Designing an antibody against a DUF4160 domain-containing protein

Our target is a DUF4160 domain-containing protein from Rhodobacterales. The site we are looking at spans a stretch of strands, the loops nearby and one face of a helix, and the binder is an antibody Fv. All the structures and binding outcomes here come from computation, and none has been measured.

Here is the target: MPVLVRLQYCVIAMYSNDHNPPHFHILGFDGREAEMRLANLEVAKGNVDRRAIKEAVAWAEPRLDKLKETWNDLQS

And here is the starting antibody: VH: EVQLVESGGGLVQPGGSLRLSCAASGFTDDEHAIHWVRQAPGKGLEWVAYIIEFIDRKSYADSVKGRFTISADTSKNTAYLQMNSLRAEDTAVYYCARRGDGDSMAFAYWGQGTLVTVSS VL: DIQMTQSPSSLSASVGDRVTITCRASQSINNELAWYQQKPGKAPKLLIYSATSLQSGVPSRFSGSRSGTDFTLTISSLQPEDFATYYCQQSYNLPWTFGQGTKVEIK

The predicted pose of the binder on its target:
């Protein structure tokens, strides 16, 4: 259940029992990783290719309410 | 040395326009948001807008939507706030601000502020 | 929008006093709270982030705590340079919002 979607430049994942603040992970196919905040879709930690960041934001933005619900469900 | 410097403030009549600039220096990356926060004379702080330029992500406070436009030029490390249809209640010191390098969104870096006065 | 209510609006204290300022969020914001100090004519300065974490370069007499939606800034022994206005700020959801401020004055 950690993988939410596989995109062209990255995989998006969200983990149960993860630390605050609410975030998801961008897993680059080159092995780099980043954490993206749900509050404003800003990279908080790590780094990935800019194309992966752009793709992740485009995917996440229309789904942001759902992603916040998923975060809350996973942190029980 | 990390620095944010605002400019472009001044006196303007109601209905007028001003463009503020926030020049950033000393930062090693351009992927963090630049925010504008304002403070009316003798009043508290009010968040106005932010931009993350390379992903074209922007958001505005309801009080300025439709009148203010935020933009950035990453090649110049500068963010801009275009303020149109100015009103007396827009009178304030305008700060630009940026988070620190940790995991928090708290504003570790602030400019010195630029004063905008809207009066007839 | 998330409302941040600070208490008190102002207080008077002497050098050496223990000072406590509170901030209540109108809903859960987890630990997404910051405290700022502002002196007249100056930009705000970050003191505390993530509710309890001390910003680099800030003296250890400043501390933050959380109980549910209630947050507290404590100055354990007030110094002359601590007379200022203090603001809390949430960064849980847009728009970011600030408390109205607490002015700490010399008694």
């Amino acid at each position: 259940m950690p993988v939410l979607v596989r995109l062209q430049y990255c995989v998006i994942a969200m983990y149960s029992n993860d630390h605050n603040p609410p975030h998801f992970h961008i897993l680059g196919f080159d092995g780099r990783e980043a954490e993206m905040r749900l509050a404003n879709l800003e990279v908080a930690k790590g780094n990935v290719d800019r194309r992966a960041i752009k793709e992740a934001v485009a995917w996440a933005e229309p789904r942001l309410d759902k992603l916040k619900e998923t975060w809350n469900d996973l942190q029980s | 040395e990390v620095q944010l410097v605002e400019s472009g403030g001044g006196l303007v009549q109601p209905g007028g326009s001003l463009r503020l600039s926030c020049a950033a220096s000393g930062f090693t990356d351009d992927e963090h948001a630049i925010h504008w926060v304002r403070q009316a004379p003798g009043k508290g702080l009010e968040w106005v807008a932010y931009i993350i330029e390379f992903i074209d992500r922007k958001s505005y406070a309801d009080s300025v939507k439709g009148r203010f436009t935020i933009s950035a030029d990453t090649s110049k490390n500068t963010a801009y706030l275009q303020m149109n249809s100015l009103r007396a209640e827009d009178t304030a010191v305008y700060y630009c601000a940026r988070r620190g390098d940790g995991d928090s969104m708290a504003f570790a870096y602030w400019g010195q502020g630029t004063l905008v006065t809207v009066s007839s | 929008d998330i409302q941040m209510t600070q208490s008190p609006s102002s207080l008077s204290a002497s050098v050496g006093d223990r000072v406590t300022i509170t901030c209540r969020a109108s809903q859960s914001i987890n630990n997404e709270l910051a405290w700022y100090q502002q002196k007249p004519g100056k930009a705000p300065k970050l003191l505390i982030y993530s509710a309890t974490s001390l910003q680099s370069g800030v003296p250890s007499r400043f501390s933050g705590s959380r109980s549910g939606t209630d947050f507290t800034l404590t100055i354990s022994s007030l110094q002359p340079e601590d007379f200022a206005t203090y603001y809390c700020q949430q960064s849980y959801n847009l728009p970011w919002t600030f408390g109205q401020g607490t002015k700490v004055e010399i008694k």

Numbering runs sequentially along each chain, without an antibody numbering scheme. I label antibody residues heavy or light, so any residue without that label is the target's.

At the start, the heavy chain covers the strand residues L41 to A44 and reaches along the helix from R50 to E61. The light chain meets the loop from N20 to P22 and the strand residue R37, and both chains touch N40. Each mutant is made from the best design so far, which I call the baseline, and is compared with it.

Mutant 1. With heavy G102→D + light E32→Y, binding is expected to decrease. In the baseline, heavy G102 in CDR-H3 only grazes A44, while light E32 in CDR-L1 rests against P21 and forms a salt bridge with R37. The mutant cannot be placed reliably on the target, so we have no new contacts to read. Tyrosine lacks the charge that pairs with R37, which is one plausible cause, but replacing a flexible glycine could also strain the heavy loop. We keep the starting design.

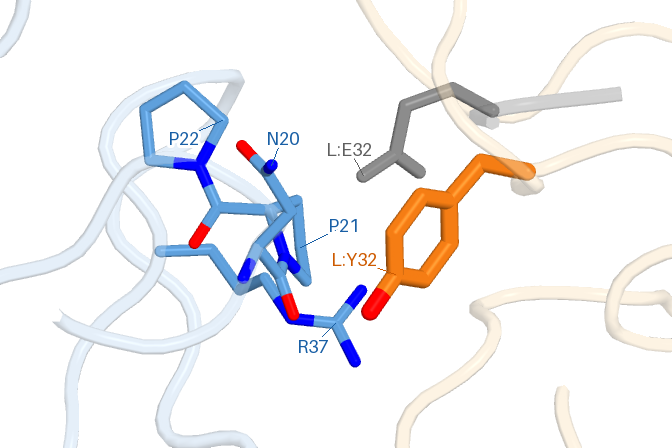
Light E32→Y is shown near target N20, P21, P22 and R37, with the old side chain gray, the new one orange and the target's residues blue. Throughout, dashed lines are the polar contacts of just the one model drawn; the discussion ignores those that don't recur across predictions.

Mutant 2. In the predictions, light N30→L + light S91→E appears to be neutral. Light N30 in CDR-L1 lies against N20, and the leucine reaches P22 as well. In CDR-L3, the backbone of light S91 hydrogen-bonds to R37, whereas the glutamate hardly meets that arginine, despite its opposite charge. A gain in packing may be cancelling a lost bond, or neither may matter much. The baseline stays.

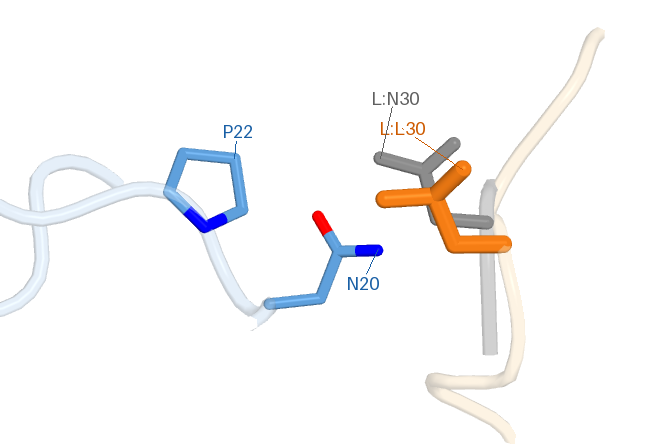
Light N30→L is shown beside target N20 and P22.

Mutant 3. As for heavy F54→L + light L94→E, predicted binding improves greatly. Heavy F54 in CDR-H2 sits against R50 and I53 on the helix, and leucine keeps both while adding K54. Light L94 in CDR-L3 only brushes A39, and the glutamate brushes A39 and N40. Around them, heavy I55 trades K54 for L41, heavy R57 gains packing with N40, and heavy D103 reaches K45. Two hydrogen bonds go, from heavy H32 to E42 and from heavy Y50 to the N40 backbone. Leucine may fit the helix more easily, or the glutamate may suit a site rich in positive charge, but we cannot divide the credit. Both substitutions enter the baseline.

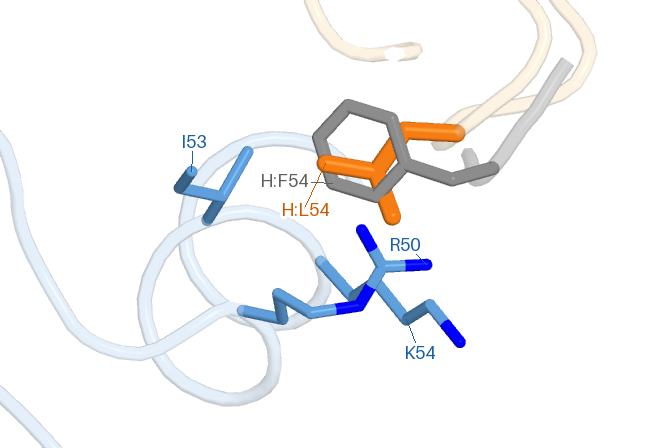
Heavy F54→L is shown with target R50, I53 and K54.

Mutant 4. The light N30→W mutant probably binds more strongly, according to the modelling. In the current baseline, the asparagine both touches N20 and hydrogen-bonds to it, and tryptophan does the same. The contacts therefore do not explain the gain, although the broad indole ring may cover more of this loop while still offering a hydrogen-bond donor. We carry light W30 forward.

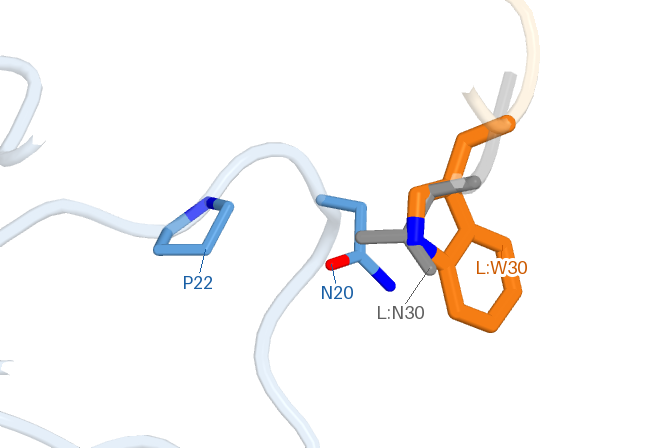
Light N30→W is shown beside target N20 and P22.

Mutant 5. Swapping in heavy Y50→M is predicted to leave the antibody a weaker binder. This CDR-H2 tyrosine leans on N40, which methionine scarcely reaches. Heavy H32 also loses its packing with V43 and its hydrogen bond to that residue's backbone. My inference is that a flexible chain fills the space beside N40 less well than the rigid tyrosine, which we keep.

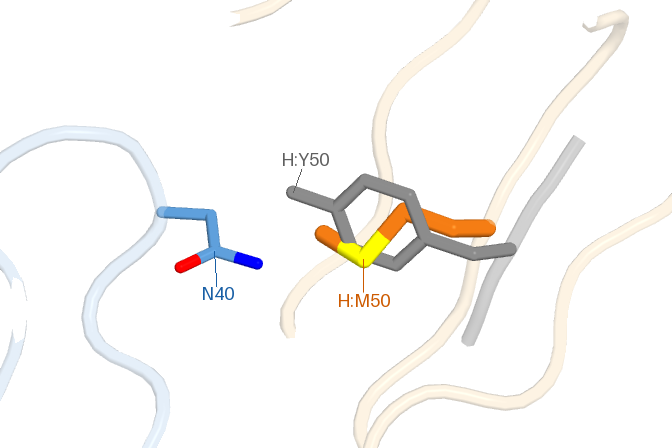
Heavy Y50→M is shown next to target N40.

Mutant 6. Once we make heavy I52→V, binding is expected to fall below the baseline. The isoleucine, also in CDR-H2, presses against E42, and valine, one carbon smaller, holds no lasting contact with the target. The backbone hydrogen bond from heavy A33 to E42 disappears, as do the contacts of heavy H32 with V43. Light W30 gains packing with P21 and light E32 with R37, apparently too little to compensate. That one carbon seems to help seat the heavy chain on the strand, so isoleucine stays.

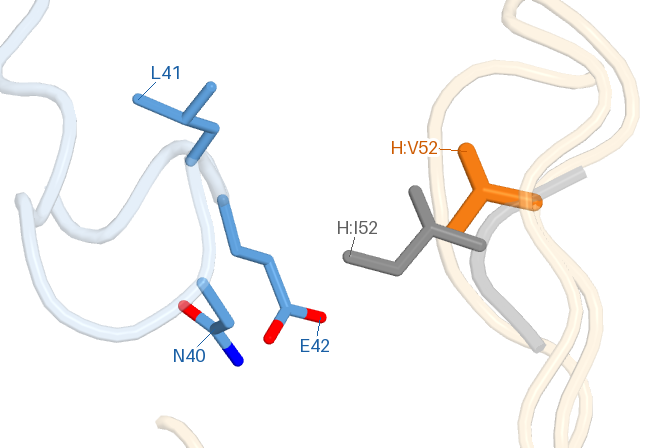
Heavy I52→V is shown with target N40, L41 and E42.

Mutant 7. By computation, heavy L54→F + light S91→H appears to leave binding about where it is. Phenylalanine touches R50, I53 and K54, just as leucine does, and adds a backbone hydrogen bond to K54. The histidine preserves serine's bond to R37, which makes sense for a bond made by the backbone. Heavy E31 exchanges packing with I53 for a salt bridge with R50, and heavy H32 lets go of V43. Notice that phenylalanine returns at no net cost. Unless the histidine is masking a loss, leucine alone is unlikely to explain mutant 3. The baseline is unchanged.

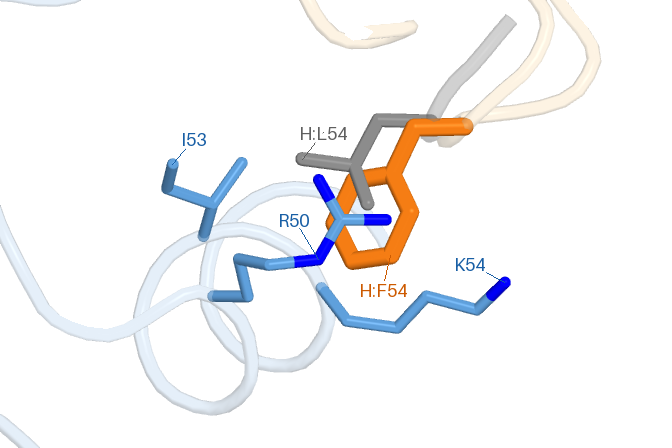
Heavy L54→F is shown with target R50, I53 and K54.

Mutant 8. In the case of heavy Y50→F + light W30→Y, predicted binding suffers. Without its hydroxyl, the ring at heavy 50 no longer holds its contact with N40, and light W96 loses N40 too. The tyrosine at light 30 spreads across N20, P21 and P22 but lacks tryptophan's hydrogen bond to N20. Heavy R57 adds packing with L41, and heavy R99 with A44. Touching more residues apparently fails to make up for the losses at the two target asparagines, though either substitution could be responsible. We take neither.

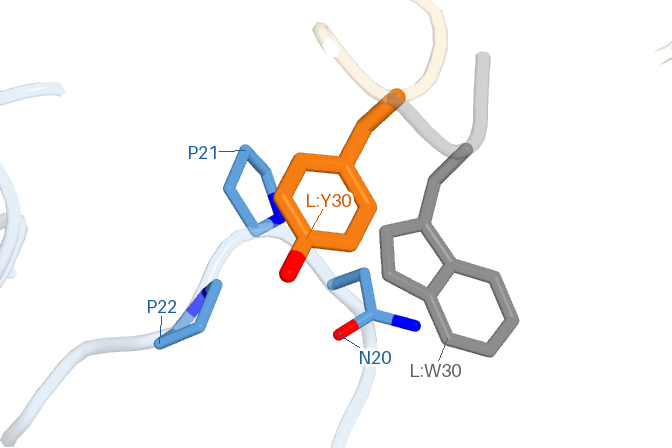
Light W30→Y is shown beside target N20, P21 and P22.

Mutant 9. The heavy L54→S mutant is predicted to bind far less strongly. Where leucine lies across R50, I53 and K54, serine only skims R50 and K54. Heavy E31 also loses I53, and heavy H32 loses V43. Target I53 and the long carbon stems of its arginine and lysine neighbours offer a greasy patch, which leucine or phenylalanine can cover and a small polar side chain presumably cannot. Leucine stays.

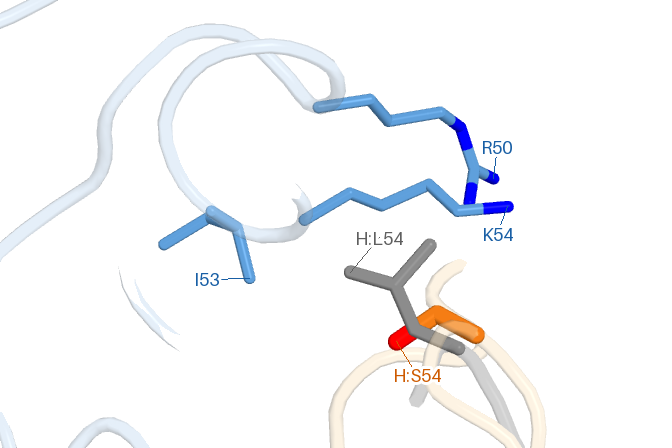
Heavy L54→S is shown with target R50, I53 and K54.

Mutant 10. Bringing in heavy I55→R + heavy R99→A is expected to make a much weaker binder. Heavy I55 in CDR-H2 nestles against the hydrophobic L41 and V57, while heavy R99 in CDR-H3 hydrogen-bonds to the backbone of V43 and A44. No trustworthy arrangement emerges for the mutant, so we can only reason from chemistry. Alanine cannot make those side-chain bonds, and the new arginine brings bulk and charge to a nonpolar spot near K54. Either could do the damage, and the baseline stands.

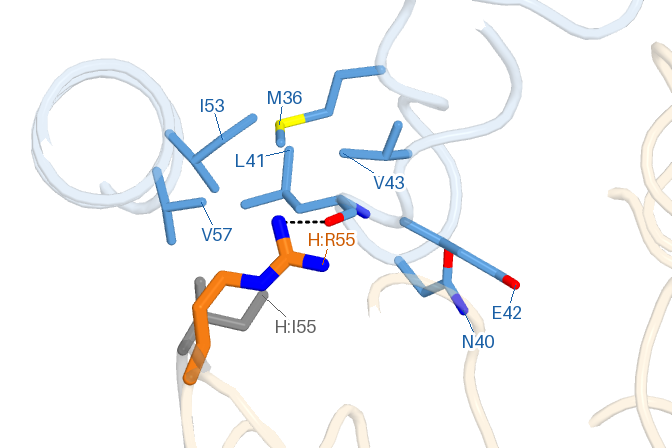
Heavy I55→R is shown among target residues including L41, V43, I53 and V57.

Mutant 11. With heavy I55→T + light N93→D in place, binding is expected to increase. Threonine, branched like isoleucine but smaller, keeps V57 and gives up L41, which heavy R57 now contacts. At light 93 in CDR-L3, asparagine and aspartate alike only graze A39. Perhaps threonine leaves room for the arginine to settle, or perhaps the added negative charge suits the site; these contacts do not decide it. Both substitutions join the baseline.

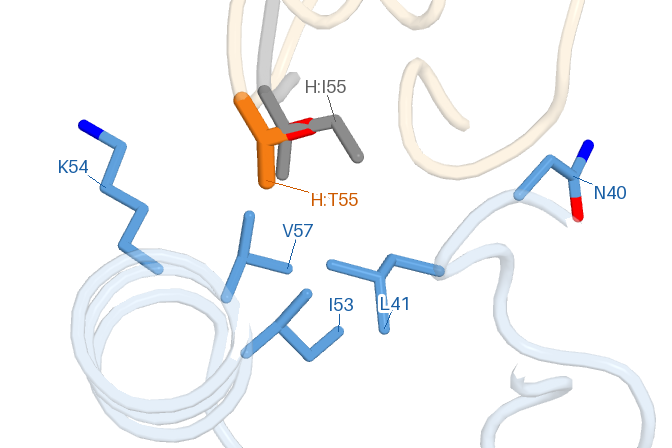
Heavy I55→T is shown with target N40, L41, I53, K54 and V57.

Mutant 12. As modelled, heavy D30→H appears to be neutral. The aspartate in CDR-H1 forms a salt bridge with R50, and histidine finds no stable partner on the target. So this bridge seems to be worth little, as often happens when water competes for the charges. We stay with aspartate.

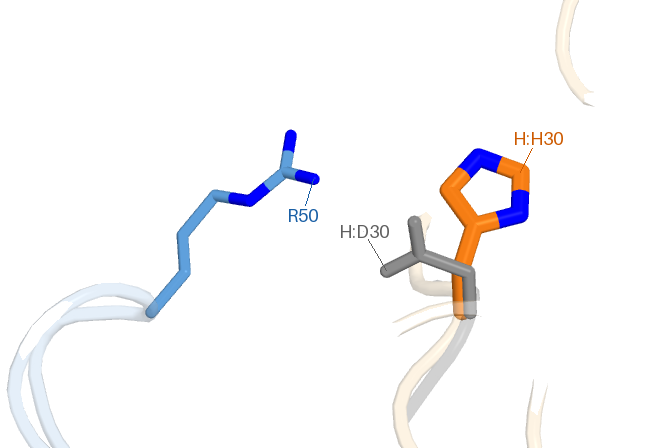
Heavy D30→H is shown near target R50.

Mutant 13. Turning to heavy Y50→V + heavy R57→N, computed binding suffers. Heavy R57 in CDR-H2 does several jobs: it hydrogen-bonds to the N40 backbone, lies along N40 and L41, and forms a salt bridge with E61. The short, neutral asparagine makes only glancing contacts there, and valine at heavy 50 loses tyrosine's contact with N40. Heavy R99 gains a salt bridge with E42, while heavy H32 loses its bond to V43. Both substitutions strip contacts from N40, a likely reason for the drop, and neither is kept.

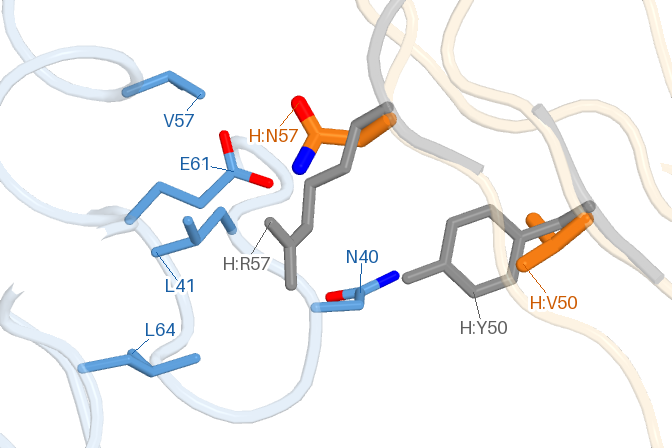
Heavy Y50→V + heavy R57→N is shown with target N40, L41, V57, E61 and L64.

Mutant 14. The heavy Y50→T + heavy I52→F mutant probably binds far less strongly, going by the prediction. Threonine loses the N40 contact, while phenylalanine still meets E42 as isoleucine does. Elsewhere, heavy E31 leaves I53 for a salt bridge with R50, heavy H32 loses its bond to V43, the backbone of heavy D103 bonds to R37, and light D93 settles against A39. This reshuffling suggests that the larger ring may shift the fit, but we cannot separate that from the loss of tyrosine. The baseline holds.

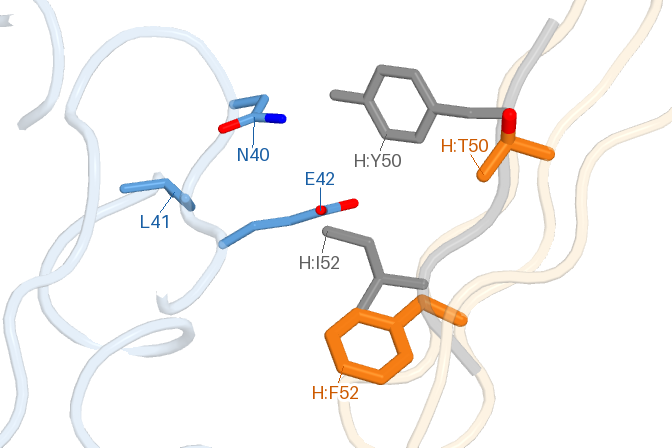
Heavy Y50→T + heavy I52→F is shown with target N40, L41 and E42.

Mutant 15. Swapping in heavy D30→N + heavy R57→E is predicted to give a much weaker binder. The baseline residues form salt bridges with R50 and E61 respectively, and the mutant has no dependable placement to compare. Since histidine is tolerated at heavy 30, suspicion falls mainly on heavy 57, where glutamate would face the like charge of E61 and could not donate a hydrogen bond to the N40 backbone. That remains an inference, and we keep the baseline.

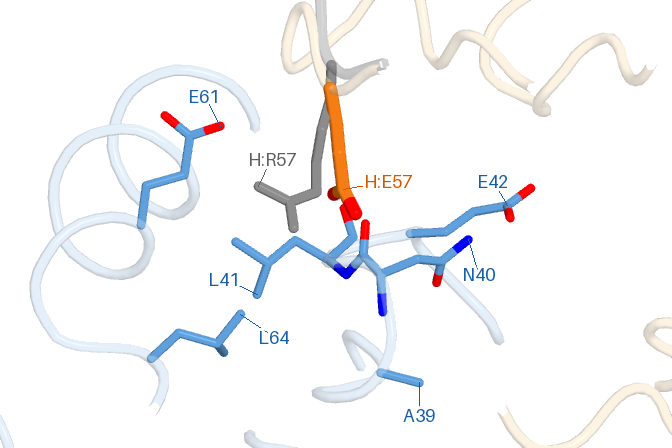
Heavy R57→E, laid onto the baseline's pose, is shown with target residues including N40, L41 and E61.

The best design overall is therefore mutant 11, which carries heavy F54→L + heavy I55→T + light N30→W + light N93→D + light L94→E. It is predicted to bind far better than the starting antibody, and its interface is modelled with confidence.

Here is its sequence: VH: EVQLVESGGGLVQPGGSLRLSCAASGFTDDEHAIHWVRQAPGKGLEWVAYIIELTDRKSYADSVKGRFTISADTSKNTAYLQMNSLRAEDTAVYYCARRGDGDSMAFAYWGQGTLVTVSS VL: DIQMTQSPSSLSASVGDRVTITCRASQSIWNELAWYQQKPGKAPKLLIYSATSLQSGVPSRFSGSRSGTDFTLTISSLQPEDFATYYCQQSYDEPWTFGQGTKVEIK

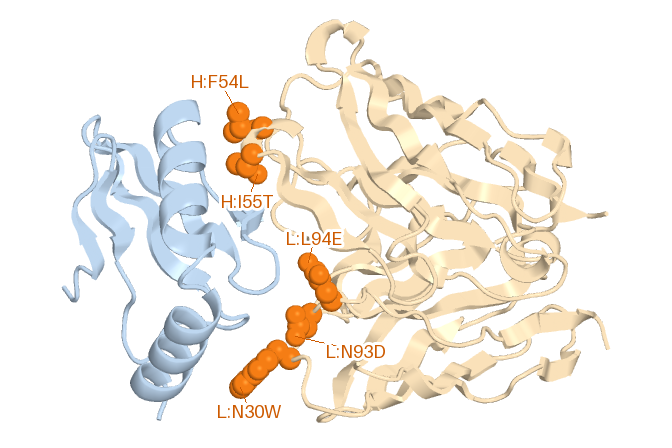
The whole final complex is shown with the target pale blue, the antibody pale orange and the side chains that differ from the start as orange spheres.

So what does this target want from a binder? The predictions favor a close-fitting CDR-H2: tyrosine at heavy 50 against N40, isoleucine at heavy 52 against E42, a sizeable hydrophobic residue at heavy 54 on the helix, and arginine at heavy 57 spanning N40, L41 and E61. On the light chain, they favor tryptophan at light 30 beside N20. They also support keeping heavy R99 on the strand backbone and light E32 paired with R37, although neither is tested alone. Threonine at heavy 55 and acidic residues at light 93 and light 94 belong to favorable pairs, with their individual shares unknown.

The predictions argue against replacing heavy Y50 or shrinking heavy 52 or heavy 54. On the evidence of paired substitutions, they also discourage an aromatic ring at heavy 52, arginine at heavy 55, and a short or acidic side chain at heavy 57.